# Mutating a minibinder against ribosomal protein uL11

How does a binder grip a surface made largely of proline rings, glycines and exposed backbone, with a few polar and aliphatic side chains and an arginine? That is the problem posed by this site on large ribosomal subunit protein uL11 from Nitratidesulfovibrio vulgaris. Every structure and outcome here is computed, not measured.

Target: MAKKEVAKIKLQIPAGAANPSPPVGPALGQHGLNIMAFCKEFNAKTMEQKGMITPVVITVYADRSFSFITKTPPASVLLIKAAKLEKGSGEPNRNKVGSVTMAQVEEIAALKMPDLTAKDLEAAKRNILGTARSMGIEVK

Starting binder: QSLEEIVRARDWPLPELRRAADRFARSLQRAVDRARDDGDEALVRRIRDNFILMIEFMRENGRYRLQ

The 67-residue binder meets the target mainly through its second and third helices. Each variant is made from, and compared with, the best design so far, called the incumbent.

## L28->M + A42->E

How does this pair change affinity for the target? It is predicted to raise it greatly.

In binder helix 2, L28 lies against target P26 and Q30, whereas methionine lies against P26 and G29. Its flexible, unbranched chain may fit better over glycine, which has no side chain. In helix 3, A42 grazes target R64, while E42 has no lasting contact. The contacts point to methionine, but neither mutation is tested alone. Both carry forward.

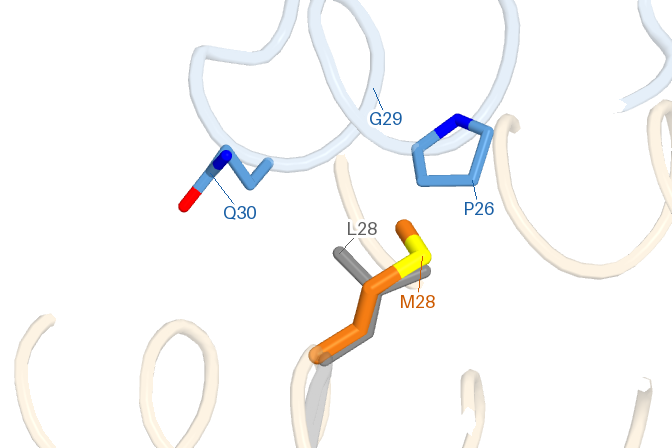
L28->M beside target P26, G29 and Q30, with the old side chain gray, the new one orange and target residues blue. These views use one predicted model apiece and draw its polar contacts as dashes; the text follows the consensus of the predictions, so the two can differ.

## R34->E + L53->E

Are these mutations favourable or unfavourable for binding? Unfavourable, by prediction.

R34 in binder helix 2 only brushes target Q30, and glutamate gives that up. In helix 3, E53 meets target P20 and M36 as leucine does, but sets a carboxylate against nonpolar groups. The cost of stripping water from that charge is a likely explanation. The incumbent stays.

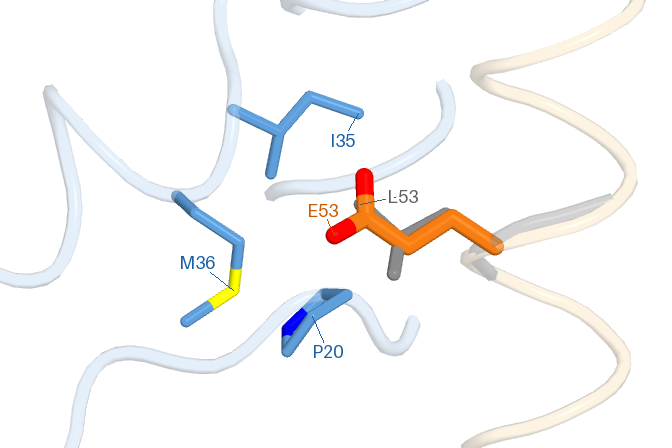
L53->E with target P20, I35 and M36.

## S2->N + F24->E

With these mutations, is binding predicted to drop? No, it is predicted to rise slightly.

Binder loop position 2 has no lasting contact either way. In helix 2, E24 rests on target P22 and P26 just as F24 does, perhaps using its methylenes while the charge stays in water. Binder M54 loses contact with target G25. The contacts do not explain the small gain, but both mutations join the incumbent.

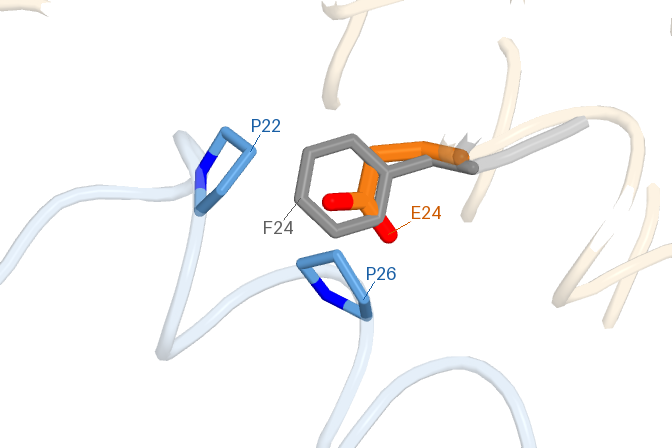
F24->E with target P22 and P26.

## P13->Y + L14->D

What is the predicted effect on binding? Negative.

Neither binder loop position engages the target, before or after. Elsewhere, binder M28 gains contact with target Q30, and binder Q67 touches target P22 and hydrogen-bonds to its backbone. These additions do not explain the decline; losing proline's rigidity may unsettle the loop. Neither mutation is kept.

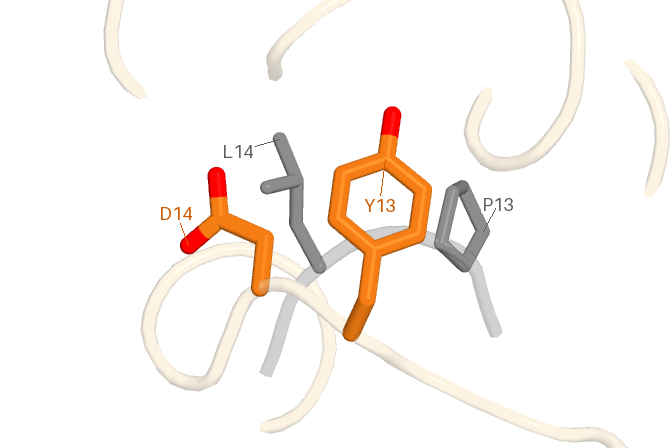
P13->Y + L14->D, with no target residue near enough to draw.

## M28->L + D49->E

Is this variant predicted to be the better binder? No, it is predicted to be worse.

Restoring leucine shifts binder position 28 from target G29 back to Q30. Position 49 in helix 3 stays out of contact. Binder A31 loses target Q30, binder L53 loses target I35, and binder N50 loses its hydrogen bond to the target's G29 backbone. This supports methionine at 28, although D49->E may contribute. The incumbent stands.

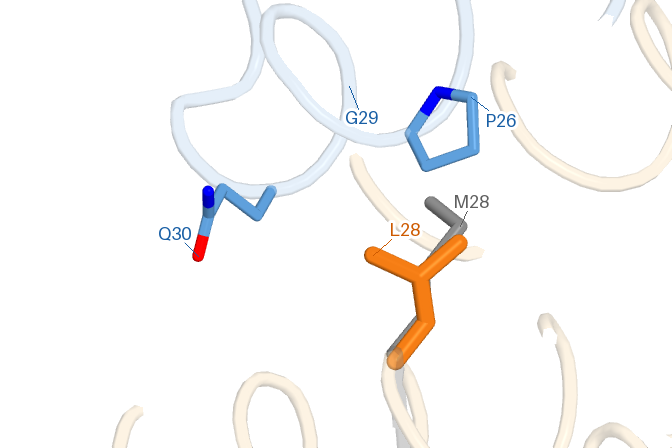
M28->L with target P26, G29 and Q30.

## L53->E + M54->S

Is this variant predicted to strengthen or weaken binding? To weaken it greatly.

These neighbours in binder helix 3 cover much of the site: L53 meets target P20, I35 and M36, and M54 meets target S21, P22 and P26. Glutamate retains only P20. Serine hydrogen-bonds to the P20 backbone but gives up methionine's packing, and binder E24 loses target P22. The new bond apparently cannot repay the lost nonpolar contact. Both mutations are dropped.

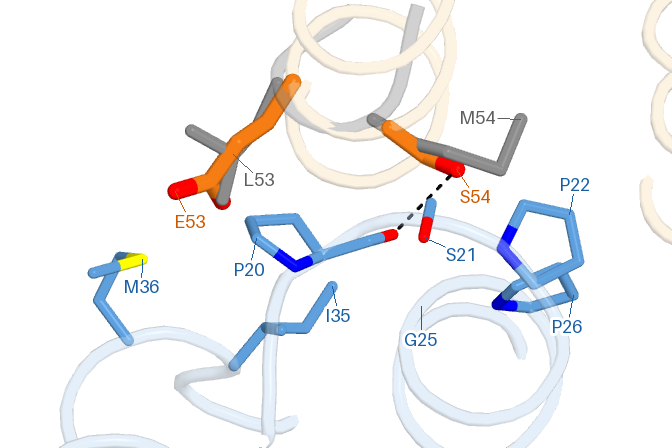
L53->E + M54->S with target P20, S21, P22, G25, P26, I35 and M36.

## D40->A + R46->L

How does this pair change affinity? It is predicted to leave it about unchanged.

Binder loop residue D40 forms a salt bridge with target R64. R46, in binder helix 3, hydrogen-bonds to the target's G32 backbone but also brings positive charge close to R64. Alanine and leucine only skim these partners, while binder L53 and F57 lose target I35 and S21, respectively. Relief of repulsion may offset the losses, or these polar contacts may be worth little. The incumbent remains.

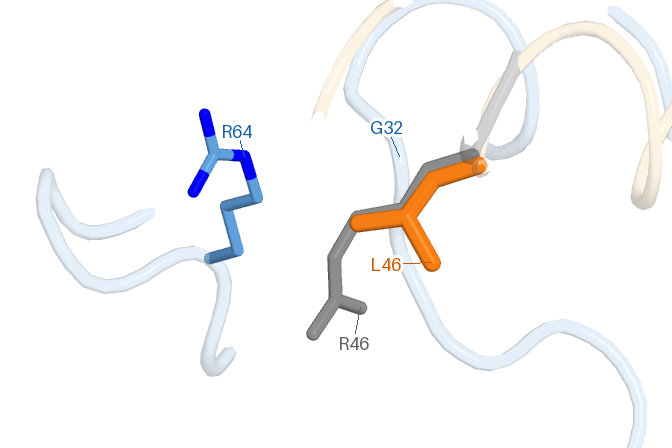
R46->L with target G32 and R64.

## M28->Y + Y64->T

Are these mutations favourable or unfavourable for binding? The prediction is unfavourable.

Binder Y28 keeps methionine's partners, adds target Q30 and hydrogen-bonds to the target's G25 backbone. Binder position 64, in helix 3, has no lasting contact either way. New hydrogen bonds link binder S27 to target Q30, and binder M58 and N61 to target S21. However, binder E24, L53 and F57 lose target P22, I35 and S21, respectively. The bulky ring may shift the helices, trading packing for hydrogen bonds that must compete with water. Neither mutation carries forward.

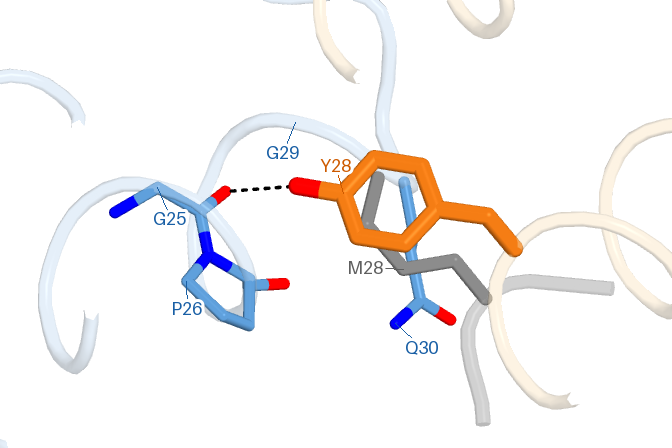
M28->Y with target G25, P26, G29 and Q30.

## A9->E

If this mutation is introduced, is binding predicted to drop? No, it is predicted to stay level.

Position 9 in binder helix 1 makes no lasting target contact with either side chain, so the added charge probably stays in water. The incumbent keeps alanine.

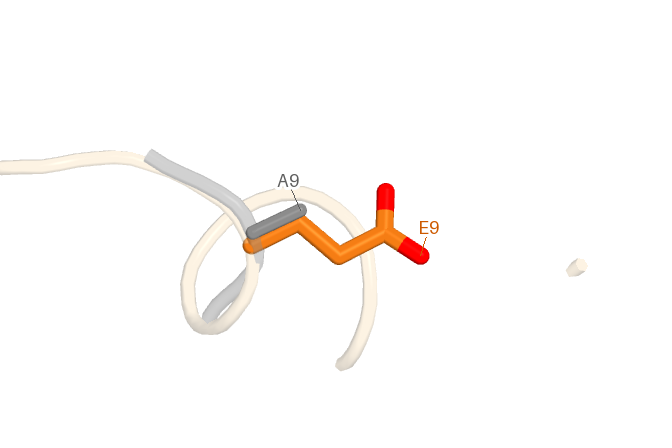
A9->E, with no target residue within drawing range.

## D37->A

What is the expected effect on binding? Neutral.

Neither aspartate nor alanine at this position in binder helix 2 engages the target, so removing the charge seems to cost nothing. D37 stays.

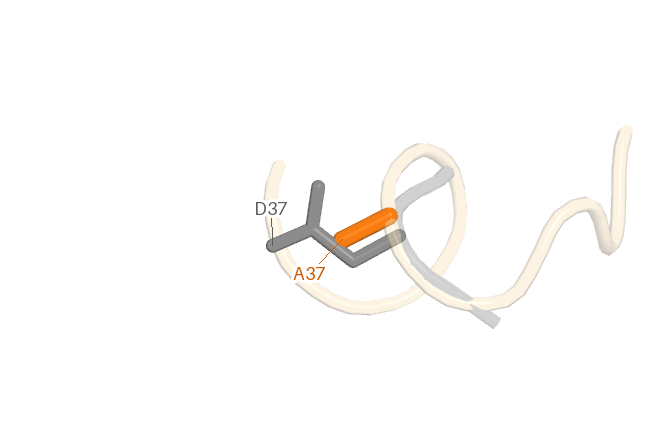
D37->A, with no target residue close enough to show.

## L43->E + I47->Q

Is this variant predicted to be the better binder? No, it is predicted to be far worse.

In the incumbent's helix 3, L43 rests against target R64 and I47 against target Q30. The variant cannot be placed reliably on the target, so its contacts are unknown. Arginine and glutamine have nonpolar stems, which the original aliphatic residues may cover better than polar ones can. Both mutations are discarded.

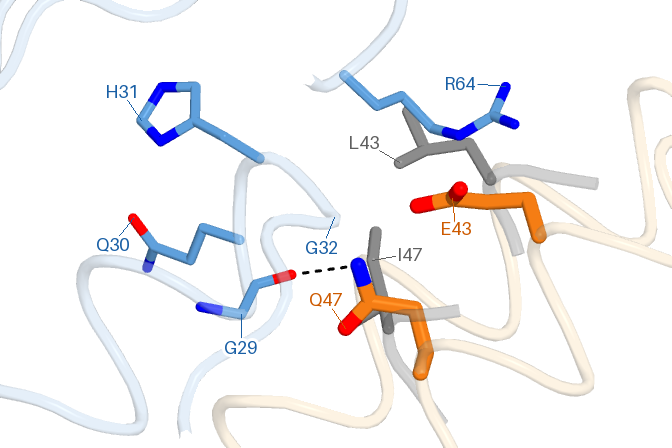
L43->E + I47->Q with target G29, Q30, H31, G32 and R64.

## I47->L + F57->Y

Is this pair predicted to strengthen or weaken binding? To weaken it sharply.

In binder helix 3, L47 still touches target Q30, while Y57 keeps target N19 and P20 but loses S21. Helix 2 also changes partners: binder M28 trades target P26 for Q30, and binder E24 and A31 lose target P22 and Q30, respectively. Altered branching, the added hydroxyl or both may disturb a close fit. The incumbent holds.

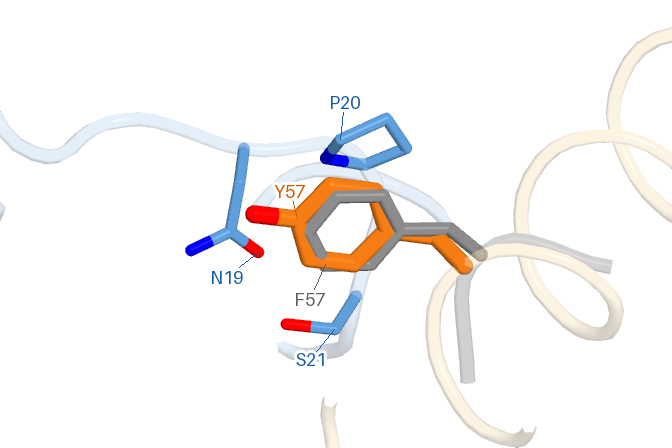
F57->Y with target N19, P20 and S21.

## Y64->R

How does this mutation change affinity? It is predicted to raise it.

Binder position 64 makes no lasting target contact as tyrosine or arginine, and binder F57 loses target S21, so the contacts do not explain the gain. Arginine generally suits a helix better than tyrosine and may steady the end of helix 3. This variant becomes the incumbent.

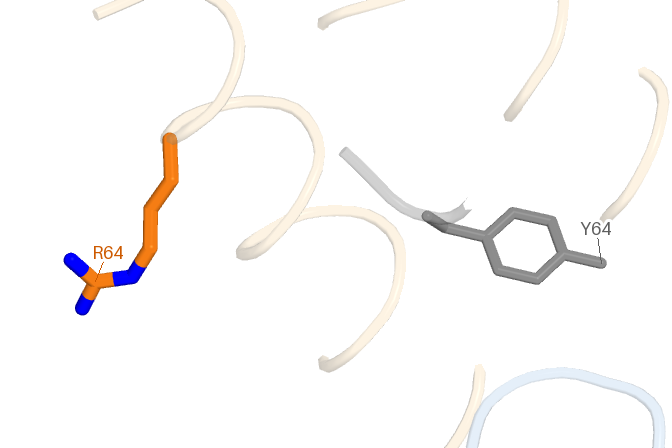
Y64->R, with the old binder laid onto the new pose and no target residue near enough to draw.

## D40->W

Is this mutation favourable or unfavourable for binding? Neither; the prediction looks neutral.

In the binder loop, tryptophan replaces the salt bridge to target R64 with packing against that residue. Binder R46 loses both its contact with that arginine and the close approach of like charges. These changes may balance, and the salt bridge again appears dispensable. D40 is retained.

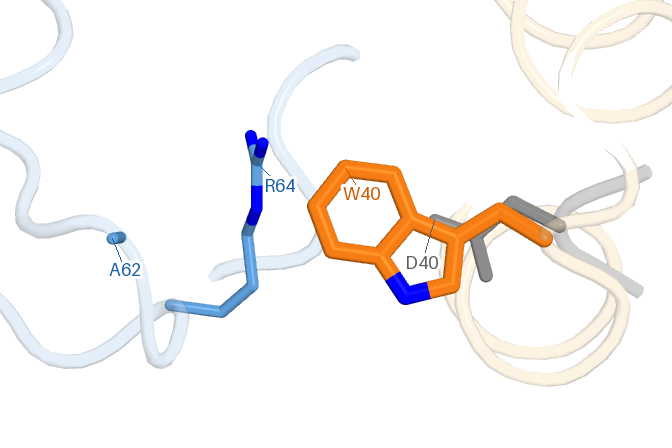
D40->W with target A62 and R64.

## S2->N + F24->E + L28->M + A42->E + Y64->R

The best design overall carries these mutations. It is predicted to bind far better than the start, with a confidently modelled interface.

Final binder: QNLEEIVRARDWPLPELRRAADREARSMQRAVDRARDDGDEELVRRIRDNFILMIEFMRENGRRRLQ

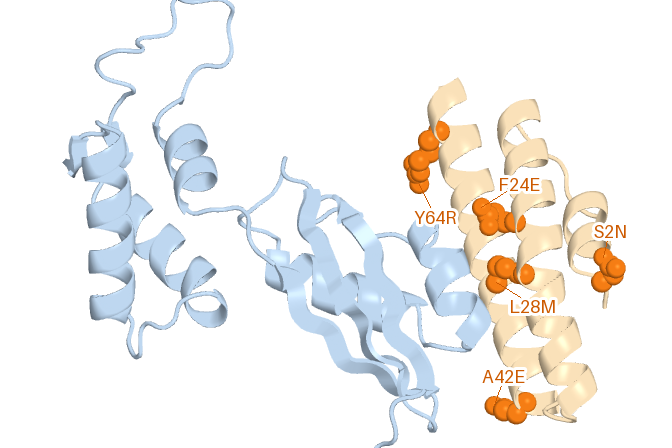
The final complex, with the target pale blue, the binder pale orange and side chains that differ from the start as orange spheres.

The predictions favour a largely nonpolar face on binder helix 3. L53, M54, F57 and M58 cover the target's proline-rich stretch and nearby I35 and M36, while binder L43 and I47 lie against target R64 and Q30. Binder N50, never varied, hydrogen-bonds to the backbone of target G29 and L33. On helix 2, variants with flexible methionine at 28 fare better than those with leucine or tyrosine, and position 24 accepts glutamate. Binder positions 40 and 46 tolerate losing their charges, and arginine is favoured over tyrosine at binder position 64.

Although the evidence comes from paired mutations, the predictions argue against charged or polar replacements at binder positions 43, 47, 53 and 54, against disturbing the loop at 13 and 14, and against even the modest reshaping of I47->L + F57->Y.